Designing a minibinder against a PadR-like transcriptional regulator

The target, a PadR-like family protein from Pseudomonadota: MKERSRTKYTVLGMLALEDLTGYEIIKMIQSSTNYFWSESEGQIYPTLAQCVADGFATCKEEKSEKINRTKKVYSITSLGKKELIYWLKKEPQSALVRNELLLKLFFGGNIDKRDNIHHVVHRQKEIEAEMESYKKLREEIVSEHKNSPHLKYWLITLDCGIKSSKAELAWCQETLKILESE

The starting binder, 66 residues long: SAAEAEVRRKLFLAYPEFQKNLDAAPSGDSGEGKRQRRAAREAFAREFDRLEREYRAEQGTSPFDR

The predicted pose of the binder on its target:
């Protein structure tokens, strides 16, 4: 229920950009917002159906010239745009935290410290790879999309990820010192 | 993983490029505008599918699987 209600706004946000098929919406989410907001692919089509039922979107058939198939193309309505804007102005809900590494470390006194060290080292390597990727992405977006009216907002969300990763990396390094001193 | 981080970066770059191509299309309901926006949608889908296919060929699984 809660996840589906937020999926509506992700879908409406993508449809505010352009008329899209459900397939195209899934791929746009996977290419962009999924970076910081995980969406269940299985919820996209039910959410589209509900948007149409609620009058936030319309749906019509479009023939594919390549394959001679038809696909449903969705368009946002003025009511859907109003609903999206209303939600965007609302205060965001606090993030839910579900961190399996922290859960395992909380109970980590029940296992050999080498297993706990392994988990933290694994996470550290993931963060280092992510940080390198984030930095490269930031440079590419600024270089290639300097004049985009969307650039500021893309960088705001990316920089949150970069700063969060730096903090977590520091935590990993400190935690390894603690675990190795036992 | 490093491979997952790399493909996600390349996929993210496809999204701003898609928006740039949409913004470059003639505005309004002109046939040329509609054709260019449709071409932009198709180009985005092709690039997405190419990147996912390459990752799957190298890694044996989808980058979007848990």
């Amino acid at each position: 229920m809660k996840e589906r209600s937020r999926t509506k706004y992700t879908v409406l946000g993508m449809l505010a950009l352009e008329d899209l098929t459900g397939y195209e919406i899934i791929k746009m989410i996977q290419s962009s917002t999924n970076y910081f907001w995980s969406e269940s692919e299985g919820q996209i089509y039910p959410t589209l159906a509900q948007c149409v039922a609620d009058g936030f979107a319309t749906c019509k058939e479009e023939k594919s010239e390549k394959i001679n198939r038809t696909k449903k193309v969705y368009s946002i309505t003025s009511l859907g745009k109003k609903e999206l804007i209303y939600w965007l102005k609302k205060e965001p809900q606090s993030a839910l935290v579900r961190n399996e590494l922290l859960l395992k470390l909380f109970f980590g006194g029940n296992i050999d410290k080498r297993d706990n060290i392994h988990h933290v080292v694994h996470r550290q390597k993931e963060i280092e790879a992510e940080m390198e990727s984030y930095k490269k992405l930031r440079e590419e977006i600024v270089s290639e999309h300097k004049n985009s009216p969307h650039l500021k907002y893309w960088l705001i969300t990316l920089d949150c990820g970069i700063k969060s990763s730096k903090a977590e990396l520091a935590w990993c390094q400190e935690t390894l010192k603690i675990l190795e001193s036992e | 993983s490093a491979a997952e981080a790399e493909v996600r970066r390349k996929l993210f770059l496809a999204y701003p490029e898609f928006q740039k191509n949409l913004d470059a299309a003639p505005s309004g309901d002109s046939g040329e505008g509609k054709r260019q926006r449709r071409a932009a949608r198709e180009a985005f889908a092709r690039e997405f599918d190419r990147l996912e296919r390459e990752y799957r060929a190298e890694q044996g699984t989808s980058p979007f699987d848990r």

The site is largely helical. Binder helix 1 lies against a nonpolar patch formed by target M14, L17, M28, Y35, L137, I141 and W154, bordered by E140, H145 and H150. Binder helix 2 faces a more polar stretch that includes target E18, E24, K27 and Q30. All structures and effects on binding described here are computed, not measured. Each variant is made from, and compared with, the best design so far, called the parent sequence.

1. L13A with K20A gives a predicted interface far worse than that of the parent sequence. In helix 1, binder L13 rests on target L137 and E140, and binder K20 on target H145. The variant has no reliable modelled placement. Alanine probably leaves gaps where the longer side chains reach the target, but we cannot apportion the loss between them.

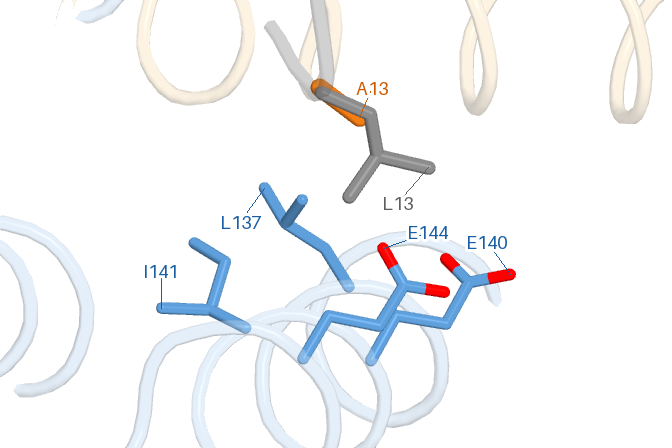
L13A, overlaid on the parent's pose, near target L137, E140, I141 and E144; in close-ups the old side chain is gray, the new one orange and target residues blue. These views use one predicted model apiece and draw its polar contacts as dashes; the text goes by what most predictions agree on, which may be fewer bonds.

2. With F12Y, predicted association is about on par with the parent sequence. Binder F12 sits among target S32, Y35, L137 and I141. Tyrosine trades I141 for S31 and hydrogen-bonds to the backbone of Y35. The polar gain may simply offset the nonpolar loss, and F12 stays.

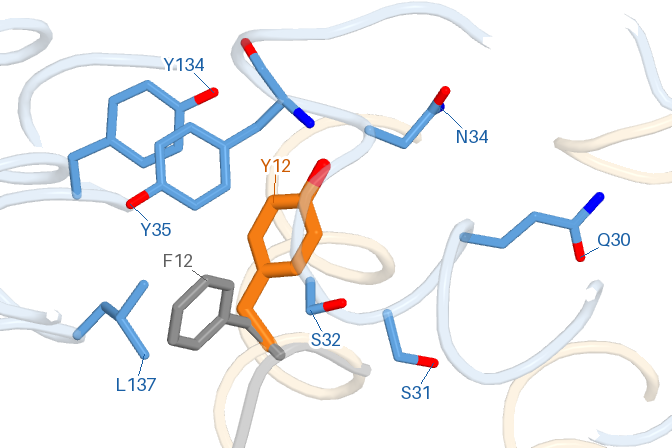
F12Y with target Q30, S31, S32, N34, Y35, Y134 and L137.

3. The variant combining A2S and L11F is expected to lose much of its affinity. Both positions are at the margin of helix 1's footprint: binder A2 grazes target A129, and binder L11 grazes target S31. Such light contacts do not explain why the variant cannot be placed with confidence. The rigid phenyl ring may fit poorly, but that is conjecture.

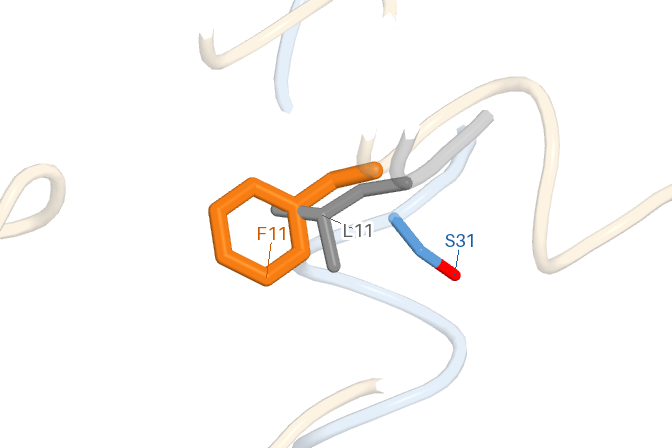
L11F beside target S31.

4. Q19E sends predicted binding sharply downward. Binder Q19 lies against target L17, H150 and W154 and hydrogen-bonds to H150, whereas the variant finds no dependable pose. Glutamate has nearly the same shape, but is charged and cannot donate a hydrogen bond. The likely lesson is that this partly nonpolar niche suits a neutral amide better than a carboxylate.

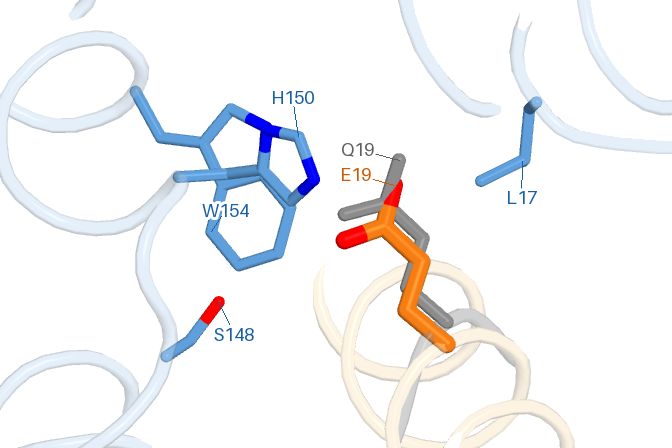
Q19E with target L17, S148, H150 and W154.

5. A45N yields a modelled interface better than the parent's. Binder A45, in helix 2, makes no lasting contact with the target. Asparagine reaches target E24 and hydrogen-bonds to it, although binder R41 no longer lies as closely against that residue. An amide donor complements a carboxylate, which plausibly accounts for the gain. This variant becomes the parent sequence.

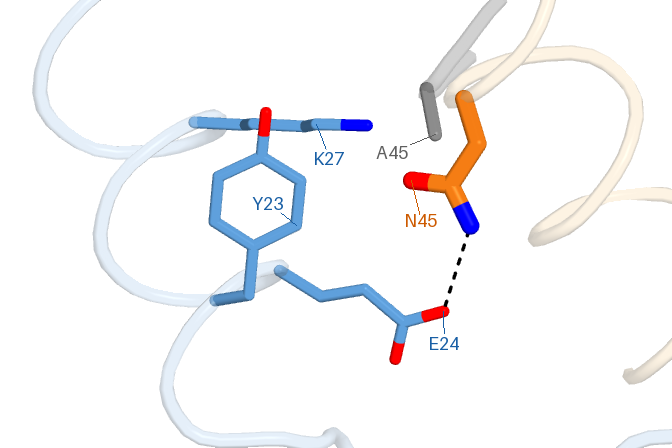
A45N with target Y23, E24 and K27.

6. For the binder carrying L11F and L22R, association is predicted to be strongly disfavored. In the parent, binder L11 touches target S31 and binder L22 touches target E18. Arginine might seem a natural partner for E18, yet no convincing complex emerges. L11F also appears in variant 3, which casts suspicion on it without isolating it.

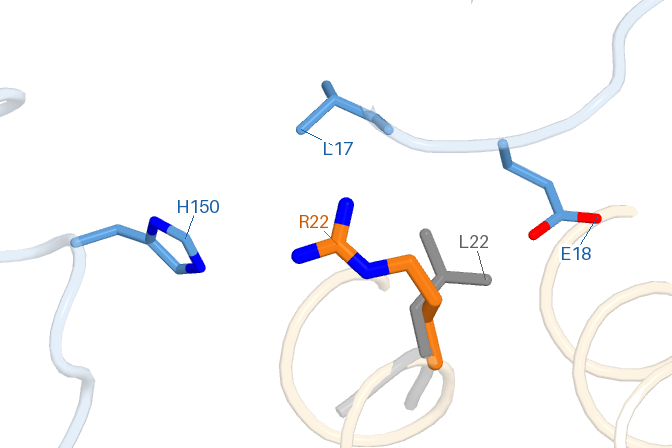
L22R, overlaid on the parent's pose, near target L17, E18 and H150.

7. R9Q with D23N is predicted to weaken affinity greatly. Binder R9 runs along target K136 and L137 and forms a salt bridge with E140, while binder D23 only brushes target H150. The variant's pose is uncertain. Glutamine cannot form the salt bridge, a plausible cause, though D23N removes a charge too and may contribute.

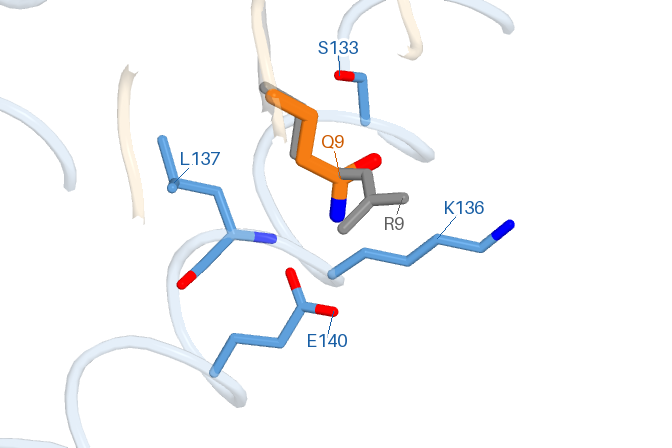
R9Q, overlaid on the parent's pose, near target S133, K136, L137 and E140.

8. For F44L with F48L, computed binding falls steeply. In helix 2, binder F44 covers target K27, M28 and S31, and binder F48 covers K27 and Q30. Leucine keeps the nonpolar character, but the variant does not settle into a trustworthy pose. One or both positions seem to need the reach and flat face of a ring.

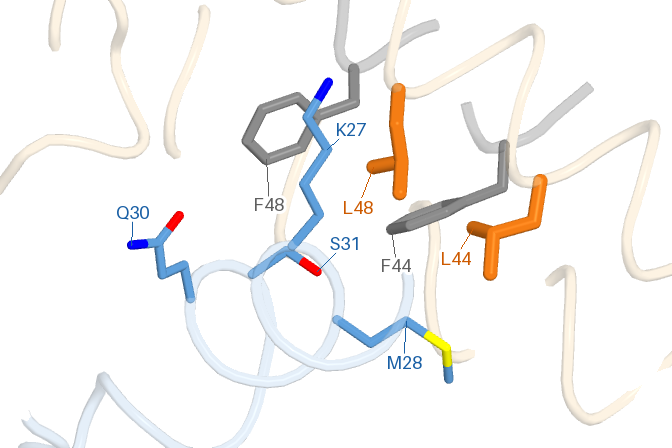
F44L and F48L with target K27, M28, Q30 and S31.

9. L13Y with L22F makes the predicted interface far worse. Aromatic rings replace the binder leucines that meet target L137 and E140 (L13) and target E18 (L22), and the complex can no longer be modelled confidently. Taken with variant 1, this hints that position 13 needs a medium-sized side chain, although a second mutation clouds both cases.

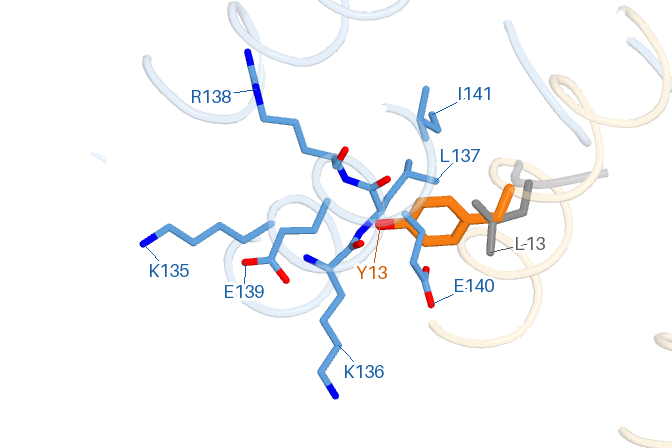
L13Y, overlaid on the parent's pose, near target K135 through I141.

10. With R9E and F48Y, modelled association is much less favorable than the parent's. Glutamate at binder position 9 would face target E140 with a like charge in place of the salt bridge. Tyrosine adds a hydroxyl to the ring beside target K27 and Q30. With no reliable pose to inspect, charge repulsion is a reasonable but untested explanation.

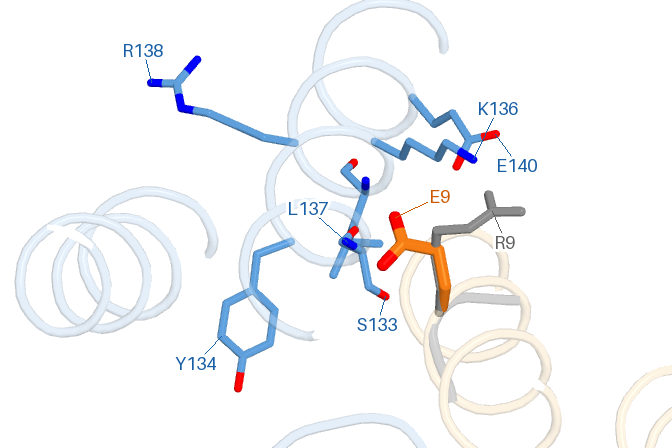
R9E, overlaid on the parent's pose, near target S133, Y134, K136, L137, R138 and E140.

11. The A5L variant is expected to gain affinity. Binder A5, early in helix 1, has a backbone hydrogen bond to target S133; leucine instead lies against target A129 and E130. Elsewhere, binder F18 gains contact with target L20, while binder R41 loses it and binder Q19 loses target W154. The larger side chain probably helps by burying more surface at this end of the site. A5L joins A45N in the parent sequence.

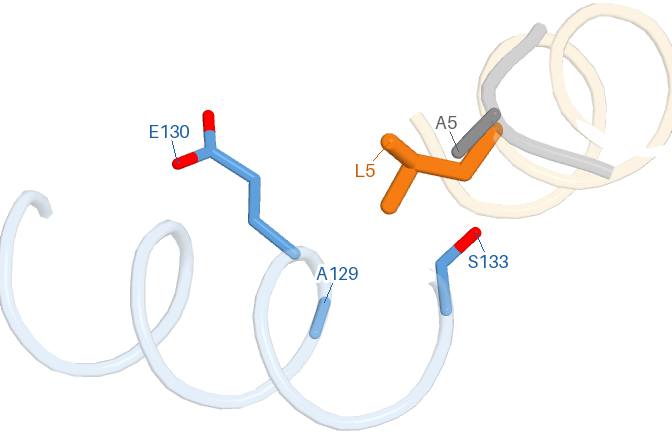
A5L with target A129, E130 and S133.

12. R9N with Y15R brings a large drop in predicted binding. Asparagine cannot reproduce binder R9's salt bridge to target E140. Binder Y15 nestles among target L17, M28, S31, S32 and W154, a largely nonpolar setting that should be costly for arginine's charge. Either mutation could explain why the variant lacks a credible placement.

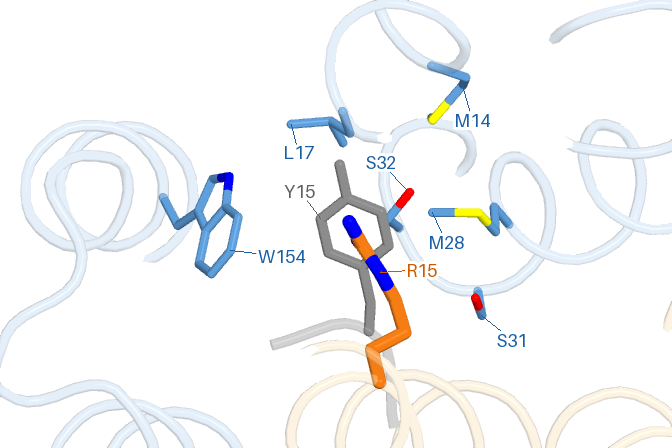
Y15R with target M14, L17, M28, S31, S32 and W154.

13. L13Y with Y15N leaves the computed interface far poorer than the parent's, again with no well-defined pose. Tyrosine may crowd target L137 and E140, and asparagine is probably too small and polar to replace the binder's ring beside target M28 and W154. L13Y is shared with variant 9, but neither variant tests it alone.

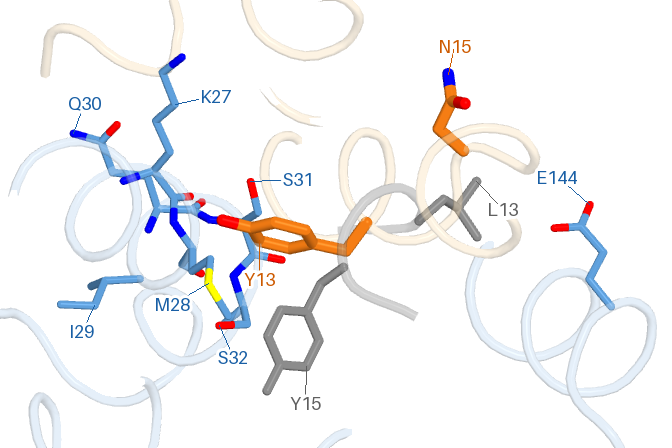
Y15N and L13Y, overlaid on the parent's pose, with target K27 through S32 and E144.

14. For the binder carrying E17D, predicted association roughly matches the parent's. Binder E17 only skims target H145. Aspartate hydrogen-bonds to that histidine but also sits near the like charge of target E144, and the two effects may cancel. Binder Q19 regains target W154 and binder R41 bonds to the backbone of target D19, with no clear net benefit. E17 is retained.

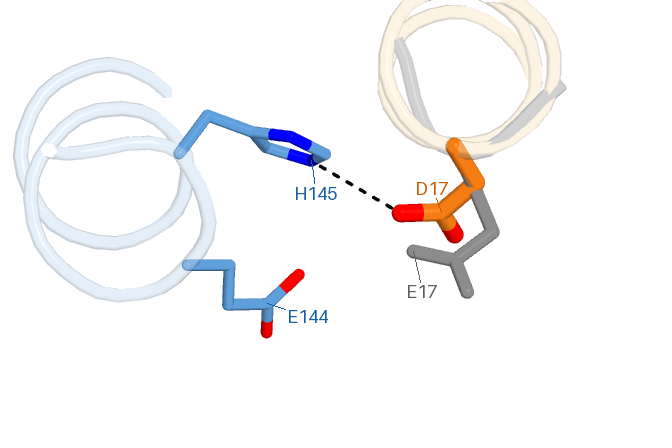
E17D with target E144 and H145.

15. The variant with P16A and F48Y is predicted to gain a great deal of affinity. Binder A16 keeps proline's contacts with target H145 and W154, and it restores a backbone NH that may steady helix 1. Binder Y48 stays against target K27 and now hydrogen-bonds to Q30. Binder F12 and Q19 gain contact with target W154, while binder Y15 and F18 lose some of their neighbors. Neither mutation can be credited alone, but the presence of F48Y here points toward R9E as the trouble in variant 10. Both mutations are kept.

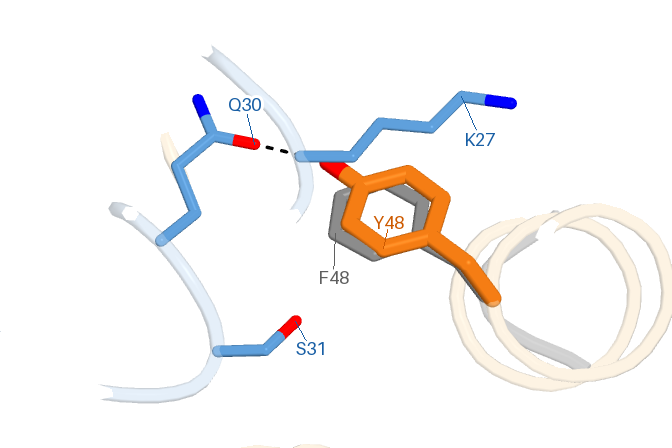
F48Y with target K27, Q30 and S31.

The best design overall carries A5L, P16A, A45N and F48Y. Its interface is modelled with confidence, and it is predicted to bind far better than the start.

Final sequence: SAAELEVRRKLFLAYAEFQKNLDAAPSGDSGEGKRQRRAAREAFNREYDRLEREYRAEQGTSPFDR

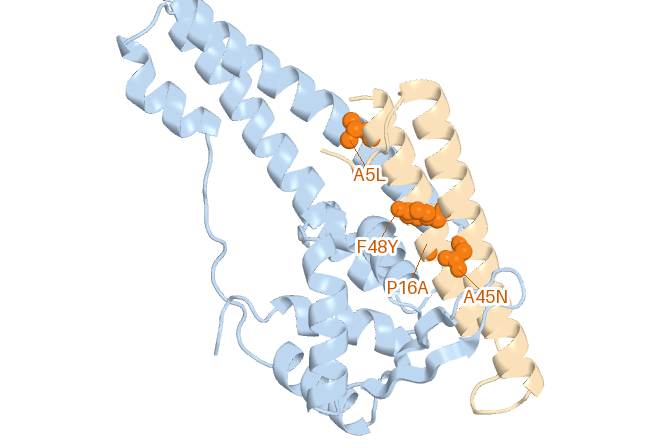
The whole final complex, with the target pale blue, the binder pale orange and side chains that differ from the start as orange spheres.

What does this target want from a binder? On helix 1, the predictions favor aromatic residues at 12 (phenylalanine or tyrosine) and 15, and leucine at 13, covering the patch around target M28, L137 and W154. Around that core they favor leucine at 5 against target A129 and E130, arginine at 9 opposite E140, and neutral glutamine at 19 beside H150. On helix 2, they favor rings at 44 and 48 over target K27 and asparagine at 45 to bond with E24, while binder R37 and R41 pair with target E18 and E24. Tyrosine at 48 is favored together with alanine at 16.

The clearest thing to avoid is glutamate at 19. The predictions also count against replacing R9 or Y15, shrinking or enlarging L13, putting leucine at both 44 and 48, and introducing bulkier residues at 11 or 22. These last cautions come from paired mutations, so each is less certain for any one position.